# An antibody Fv against the FabA/FabZ dehydratase

The site on this bacterial beta-hydroxyacyl-(acyl-carrier-protein) dehydratase, FabA/FabZ, poses a mixed chemical problem. A strand offers backbone hydrogen bonds, a helix exposes leucines, and charged side chains lie among them. A binder has to cover the greasy surface without stranding the polar groups. All structures and binding calls here are computed, and none has been tested experimentally.

Target sequence: MRPQPRPEAPVEGFFRFDPEAPLYREHFPGNPVVPGTLIIHAFLELLEPTGPWQPRRFRFLRFVPPGEYRYTVEPVEPGCVRCCLWRDGTAAVRGECVR

Starting Fv: VH: EVQLVQSGAEVKKPGASVKVSCKASGYTSTNYSMYWVRQAPGQGLEWIGEIKYRPIIINFNEKFKSRATLTVDTSTSTAYLELSSLRSEDTAVYYCARQDNDDYWGQGTLVTVSS VL: DIQMTQSPSSLSASVGDRVTITCKASQNMGSYTAWFQQKPGKAPKGLIRSTTTLESGVPSRFSGSGSGTDFTLTISSLQPEDFATYYCQQRSIGRRTFGQGTKVEIK

Computed backbone of the complex, before any changes:
Amino acid sequence: MRPQPRPEAPVEGFFRFDPEAPLYREHFPGNPVVPGTLIIHAFLELLEPTGPWQPRRFRFLRFVPPGEYRYTVEPVEPGCVRCCLWRDGTAAVRGECVR
Amino acid sequence: EVQLVQSGAEVKKPGASVKVSCKASGYTSTNYSMYWVRQAPGQGLEWIGEIKYRPIIINFNEKFKSRATLTVDTSTSTAYLELSSLRSEDTAVYYCARQDNDDYWGQGTLVTVSS
Amino acid sequence: DIQMTQSPSSLSASVGDRVTITCKASQNMGSYTAWFQQKPGKAPKGLIRSTTTLESGVPSRFSGSGSGTDFTLTISSLQPEDFATYYCQQRSIGRRTFGQGTKVEIK
Repeated sequence: MRPQPRPEAPVEGFFRFDPEAPLYREHFPGNPVVPGTLIIHAFLELLEPTGPWQPRRFRFLRFVPPGEYRYTVEPVEPGCVRCCLWRDGTAAVRGECVR
Repeated sequence: EVQLVQSGAEVKKPGASVKVSCKASGYTSTNYSMYWVRQAPGQGLEWIGEIKYRPIIINFNEKFKSRATLTVDTSTSTAYLELSSLRSEDTAVYYCARQDNDDYWGQGTLVTVSS
Repeated sequence: DIQMTQSPSSLSASVGDRVTITCKASQNMGSYTAWFQQKPGKAPKGLIRSTTTLESGVPSRFSGSGSGTDFTLTISSLQPEDFATYYCQQRSIGRRTFGQGTKVEIK
């Protein structure tokens, strides 16, 4: 059995989804939600300096209102990272990106 | 042509805060990053952090994370670095840099921290 | 965090020499490296982006190469205006790390 390599530390930072962005003007007031495609796009923009990545197995566990949220990106193995967006200390979005 | 013009030199006492501005002109792209770098006298370049636009993505060097704030005012095309709890070792030239394929650099802002 | 070790820290060379500067990353993050030139009293200037891509207006005597943890800036025929300090930068996921610099002096 091969020993497992030590995982690298997660990268963390923040995404900010502006409540005043034009895309929310066409929703009824009172409960705007950041589209899942925008959240995936934010991860792809973050990852872009290391080449093209493909998202997979993204799960949207909680709605994400516009605002600022902590993200983490954790290398799992070469060419695969685990992406999480956090809301109130729990995962709101979870997925992987592969290249 | 992209130009980055930074605010003027600052002299601060230990424990104070400084806010350096970086006004961009000559660009129409909304998908670029602005990052901040400092250089102490006679020393090399040190990355402080980065703010990427649309969506806004913010990252810091761990060394500065507790003391640095990066903001942008898109209506004026101005980015800001605020560094709090200044110490004498924070004396440096502070640069903004914009990456939109090629890198573009501001002229630098000297911040001197002395009693 | 990633550390970038640049070598040599300084060098002297004659006009026309081939100069090679290396950068080694402490970890392979599958990321890009950039190279910058800085002359005394001036802001840095971009030379190479994305490991191998020459920035606009940069002379073709500059080239970049490398992968994994080992990256190289080459000046194929050193010119008098190439007296400067050179920095590598690794751009990775949410981070940028500079090497400590290489001062190039013309003999």

Binder residues are marked HC (heavy chain) or LC (light chain), and unmarked residues are the target's. Numbering is sequential along each chain, not by an antibody scheme.

Initially, HC CDR-H2 pairs with the strand at Phe14 and Arg16 and leans on the helix at Glu45 and Leu46. The LC loops cover the end of that helix and nearby Pro49. The starting design is the first running best.

## The strand edge and the helix

The HC Ile58Arg, LC Ser92Trp variant, set against the running best, is a far weaker predicted binder. HC Arg58 keeps the backbone hydrogen bond to Phe14 and adds a salt bridge to Glu68. LC Ser92 only grazes Pro49 and Thr50, whereas the tryptophan rests on Val11 and Pro75. HC Asn59 loses its bond to the Glu12 backbone. The bulkier side chains may shift the fit, but neither can be blamed alone.

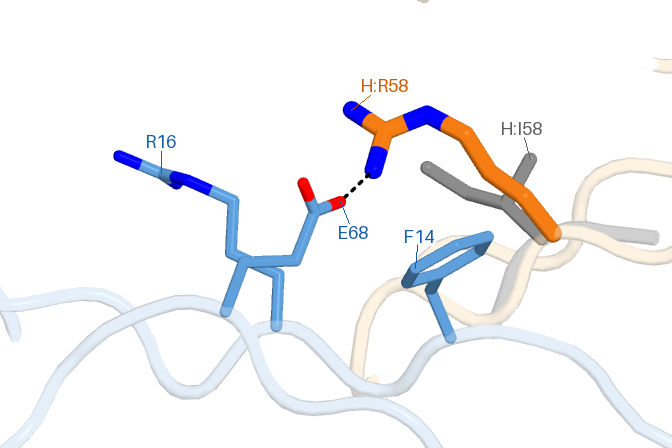
HC Ile58Arg beside target Phe14, Arg16 and Glu68, with the old side chain gray, the new one orange and the target blue. The close-ups each come from a single predicted structure, whose polar contacts are dashed; some don't hold up in repeat predictions, and the text doesn't count them.

Predicted binding strength for the HC Ile57Val, LC Ser31Thr variant seems lower than for the running best. HC Ile57 spans Phe15, Glu45 and Leu46, but valine, one carbon shorter, misses Glu45. The HC Lys52 salt bridge to Glu45 also goes, as does the faint LC 31 contact with Pro49 and Thr50. Valine may underfill the space between strand and helix.

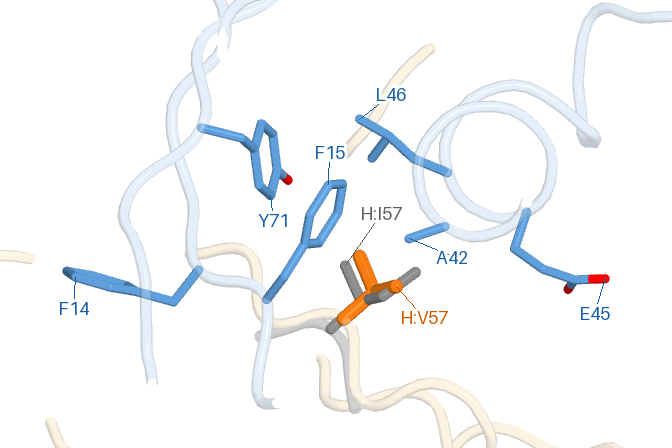
HC Ile57Val among target Phe15, Glu45 and Leu46.

## The helix end and its surroundings

The LC Tyr32Phe, LC Ile93Leu variant is modelled to engage the target far less strongly than the running best does. Without the hydroxyl, LC Phe32 still covers Pro49 and adds Thr50. LC Ile93 sits against Val11, Leu46, Leu47 and Val73, while leucine keeps only Val11 and turns toward Pro75 and Val81. Leaving the helix is a plausible cost, suggesting that branching matters even at equal size.

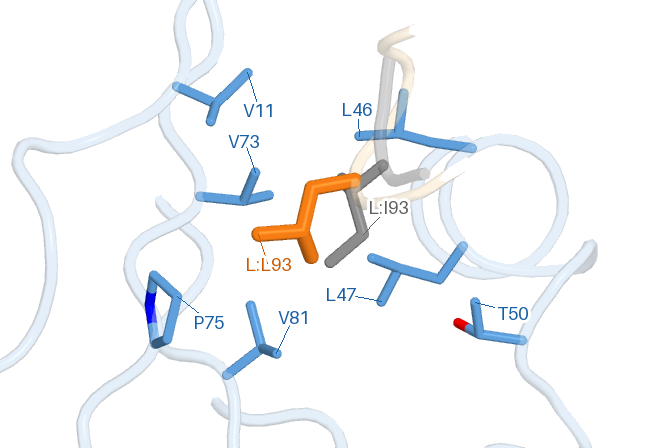
LC Ile93Leu with target Val11, Leu46, Leu47, Val73, Pro75 and Val81.

Carrying LC Gly30Ser and LC Arg91His, the binder is predicted to bind much like the running best, which stays in place. LC 30 loses its backbone hydrogen bond to Arg99, and histidine takes over the arginine's contact with Pro49. The HC Lys52 salt bridge and the LC Ile93 contact with Val73 also lapse, so none of these three lost interactions looks essential.

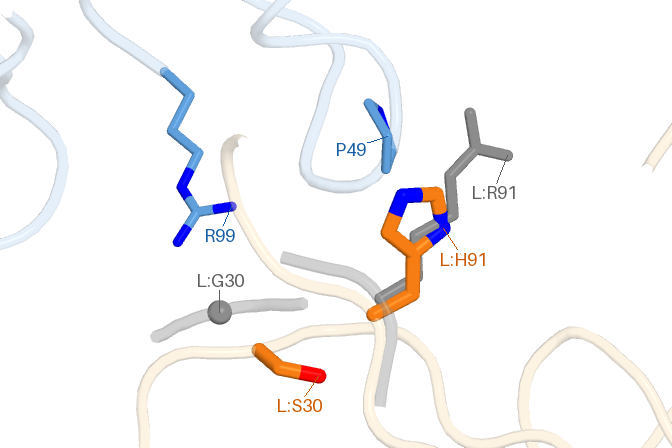
LC Gly30Ser and LC Arg91His near target Pro49 and Arg99.

## Contacts along the helix

For HC Pro55Leu with HC Asn59Trp, the computed call is that binding is down. Leucine trades the proline's contact with Phe17 for Leu38, His41 and Glu45, keeping Ala42. Tryptophan gives up the asparagine's hydrogen bonds to Tyr71 and the Glu12 backbone, and settles on Leu46, which HC Ile57 no longer reaches. The added bulk may not repay the lost polar bonds or the proline's rigidity.

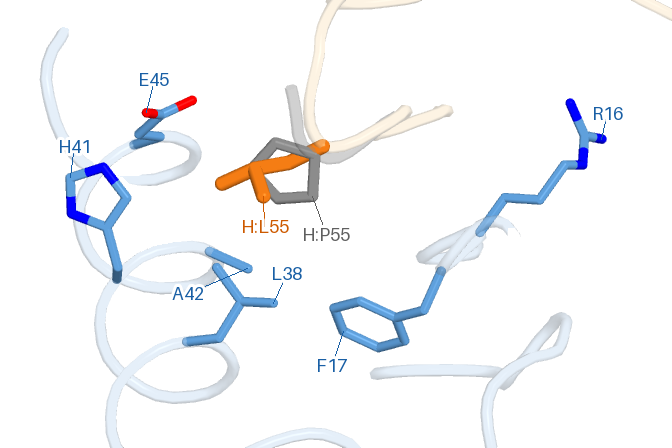
HC Pro55Leu with target Phe17, Leu38, His41, Ala42 and Glu45.

The LC Ile93Val, LC Arg95Tyr variant is a roughly equivalent predicted binder and does not displace the running best. Valine, beta-branched like isoleucine, keeps Val11, Leu46 and Leu47 and swaps Val73 for Thr50. LC 95 loses a marginal contact with Val11. LC Arg91 gains a salt bridge to Glu48 as HC Lys52 loses its own. Staying on the helix leucines may be why little changes.

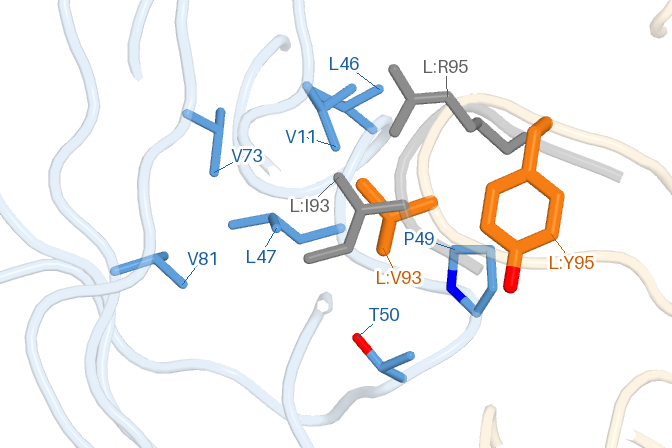
LC Ile93Val and LC Arg95Tyr near target Val11, Leu46, Leu47, Thr50 and Val73.

## The strand edge and the Pro49 loop

Computed binding strength for the HC Asn31Asp, HC Ile58Leu variant seems higher than for the running best, and both mutations are carried forward. HC Leu58 keeps the backbone bond to Phe14 and now also packs against that residue. HC 31 loses its slight contact with Glu45, and HC Asn59 its bond to Glu12. Covering an aromatic residue is the likelier benefit, though the mutations are not tested separately.

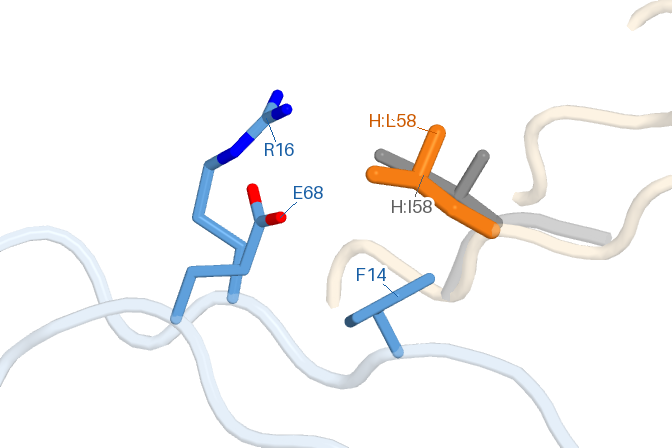
HC Ile58Leu beside target Phe14, Arg16 and Glu68.

The LC Gly30Leu, LC Arg91Tyr variant is predicted to engage the target less strongly than the running best does. Where glycine now just brushes Thr50, leucine reaches Trp53. Tyrosine keeps Pro49, adds Thr50 and hydrogen-bonds to the Leu46 backbone. However, HC Leu58 stops packing on Phe14 and LC Ile93 leaves Leu46, so the new contacts may come at the expense of more useful ones.

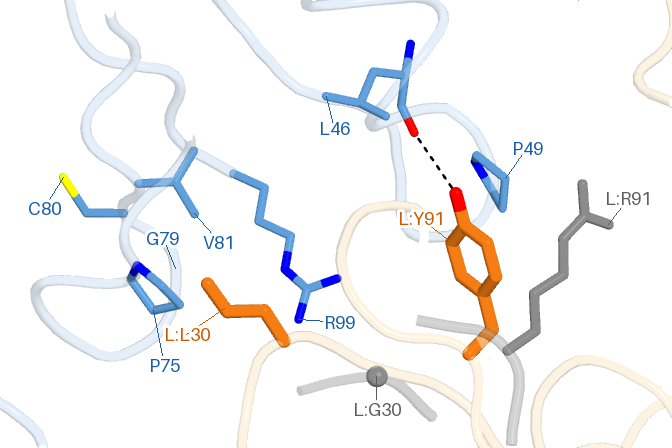
LC Gly30Leu and LC Arg91Tyr with target residues including Leu46, Pro49 and Arg99.

## Around Arg16 and Pro49

Carrying HC Arg54Thr and HC Ile56Leu, the binder is expected to bind far worse than the running best. HC 54 remains at the fringe of His41 and Glu45, and leucine keeps both the backbone bond and the packing with Arg16. The contacts do not explain the drop. One possibility is that beta-branched isoleucine better supports an extended backbone.

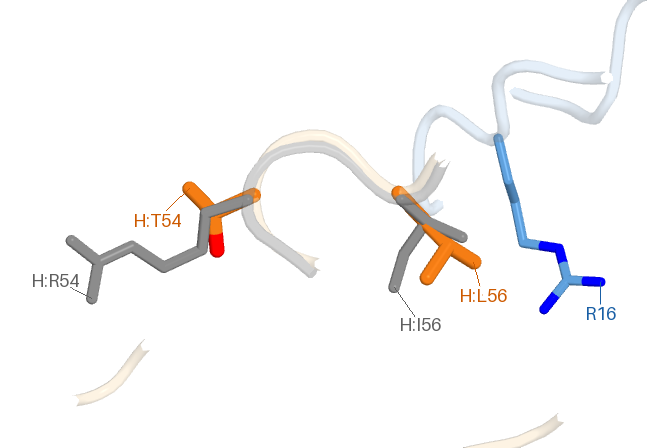
HC Ile56Leu and HC Arg54Thr with target Arg16.

For HC Ile56His with LC Met29Ile, the computed call is that binding is sharply down. Before mutation, HC Ile56 pairs with Arg16 and LC Met29 rests on Glu8. The variant cannot be placed reliably on the target, so its contacts are unknown.

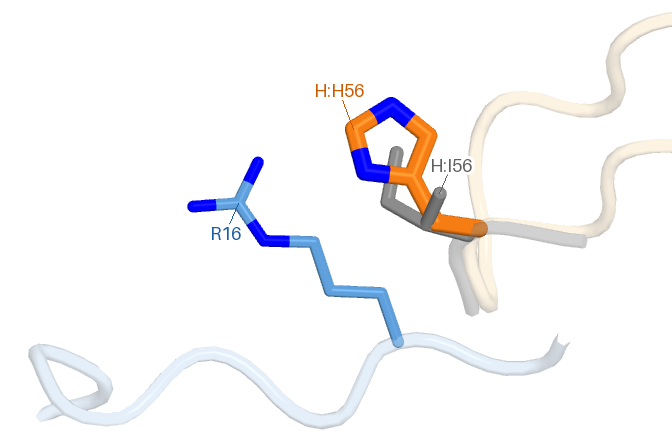
HC Ile56His with target Arg16.

The HC Asp103His, LC Tyr32Thr variant, set against the running best, is a stronger predicted binder and takes its place. HC 103, in CDR-H3, has no lasting target contact in either form. Threonine only skims Pro49, where tyrosine packs against it. Contacts do not account for the gain, but an aromatic ring at LC 32 appears dispensable.

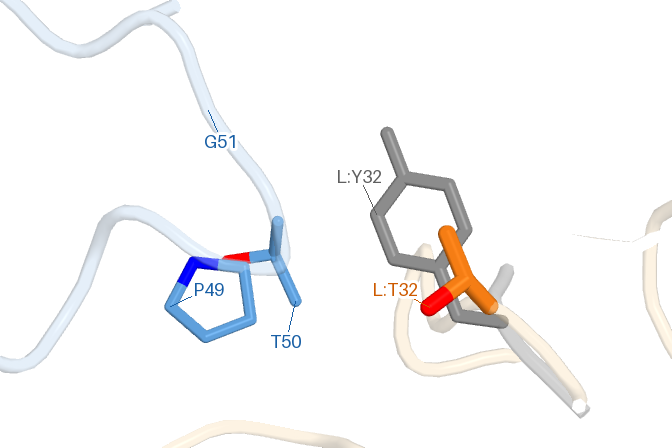
LC Tyr32Thr near target Pro49, Thr50 and Gly51.

## The helix face and neighboring binder loops

Predicted binding strength for the HC Ile57Val, LC Ile93Val variant seems lower than for the running best. HC Val57 again keeps Phe15 and Leu46 but misses Glu45. LC Val93 retains Val11, Leu46 and Leu47 and adds Thr50. HC Pro55 gains Phe17 and Leu38, and LC Arg91 pairs with Glu48. Since LC Ile93Val was tolerated in another pairing, suspicion falls on HC Ile57Val.

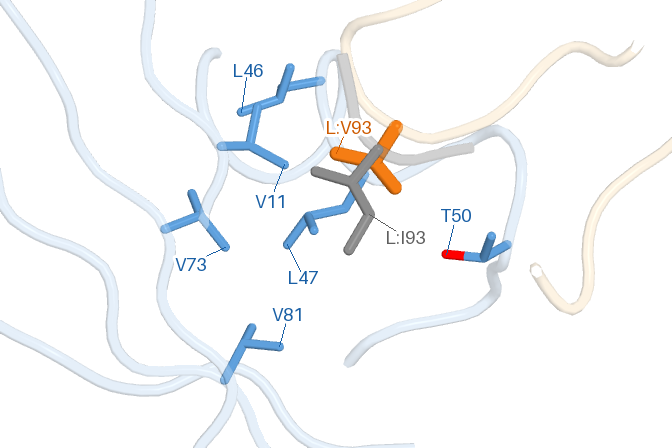
LC Ile93Val among target Val11, Leu46, Leu47 and Thr50.

The HC Ser33Thr, HC Tyr53Leu variant is modelled to engage the target more strongly than the running best does, and both mutations are kept. Neither position holds a steady target contact before or after, while LC Ile93 shifts from Val11 to Val73. The effect may be indirect, perhaps through the shape of the HC loops.

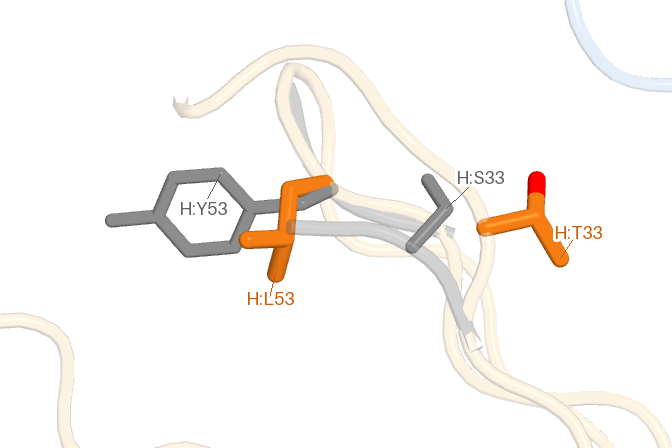
HC Ser33Thr and HC Tyr53Leu, with no target residue near enough to draw.

## The strand edge and Tyr71

Carrying HC Ile56Glu and LC Arg91Phe, the binder is predicted to bind worse than the running best. Glutamate preserves the backbone bond and packing with Arg16 and adds a salt bridge to it. Phenylalanine takes over the contact with Pro49. HC Leu58 gains Arg16, and LC Ile93 loses Val73. An exposed ion pair may be worth less than isoleucine's shape, though the LC mutation could also contribute.

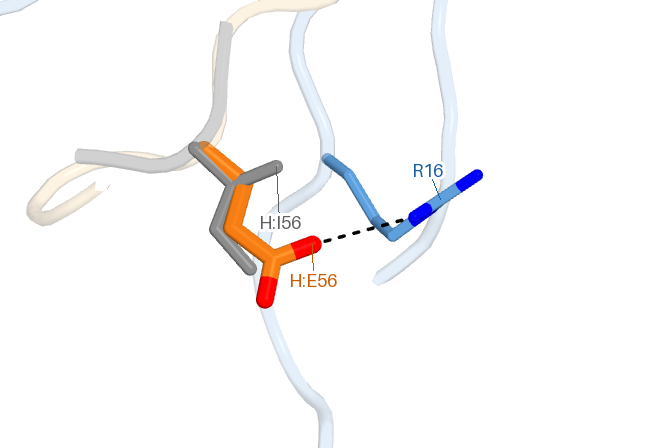
HC Ile56Glu beside target Arg16.

For HC Leu58Ile with HC Asn59Leu, the computed call is that binding is far down. The restored isoleucine keeps both its bond and its packing with Phe14, and its backbone bonds to Tyr71. Leucine cannot make the asparagine's side-chain hydrogen bond and barely reaches Tyr71 or Leu46. LC Ser31 gains a bond to the Pro49 backbone, and LC Ile93 trades Val73 for Val11 and Trp53. As with tryptophan at HC 59, losing the amide is a plausible cost.

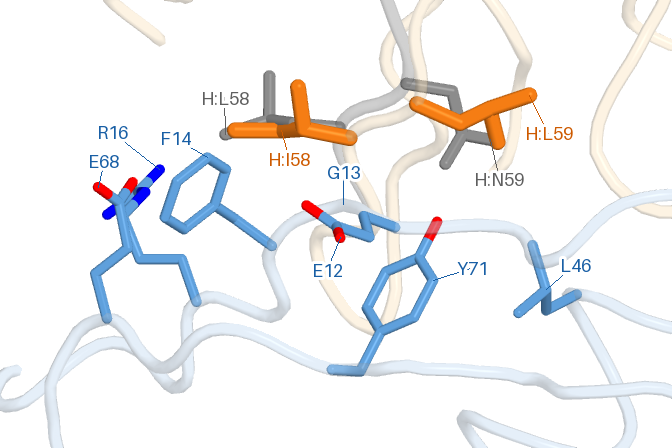
HC Leu58Ile and HC Asn59Leu with target Glu12, Phe14, Leu46 and Tyr71.

## The resulting interface

The best design overall carries HC Asn31Asp, HC Ser33Thr, HC Tyr53Leu, HC Ile58Leu, HC Asp103His and LC Tyr32Thr. Its interface is modelled with confidence, and its predicted binding is far better than that of the starting design.

Final Fv: VH: EVQLVQSGAEVKKPGASVKVSCKASGYTSTDYTMYWVRQAPGQGLEWIGEIKLRPIILNFNEKFKSRATLTVDTSTSTAYLELSSLRSEDTAVYYCARQDNDHYWGQGTLVTVSS VL: DIQMTQSPSSLSASVGDRVTITCKASQNMGSTTAWFQQKPGKAPKGLIRSTTTLESGVPSRFSGSGSGTDFTLTISSLQPEDFATYYCQQRSIGRRTFGQGTKVEIK

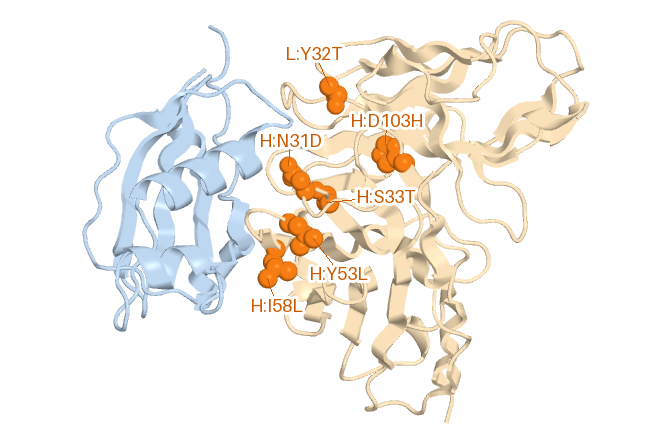
The whole final complex, with the target pale blue, the binder pale orange and side chains that differ from the start as orange spheres.

## What the target wants

Because mutations come in pairs, preferences at single positions are inferences. The predictions favor an HC CDR-H2 that pairs its backbone with Arg16 and Phe14. That stretch does best with isoleucine at HC 56, isoleucine at HC 57 to span Phe15, Glu45 and Leu46, leucine at HC 58 over Phe14, and asparagine at HC 59 to bond with Tyr71. LC 93 suits a beta-branched hydrophobic residue on Leu46 and Leu47, and LC 32 can be small. The best design also keeps salt bridges from HC Lys52 to Glu45 and from HC Lys65 to Glu12.

The predictions argue against shortening HC 57, replacing HC Ile56, making HC 59 hydrophobic or putting leucine at LC 93. Variants that add bulky side chains at the rim, or new salt bridges from HC 56 or HC 58, also fare worse despite their extra contacts.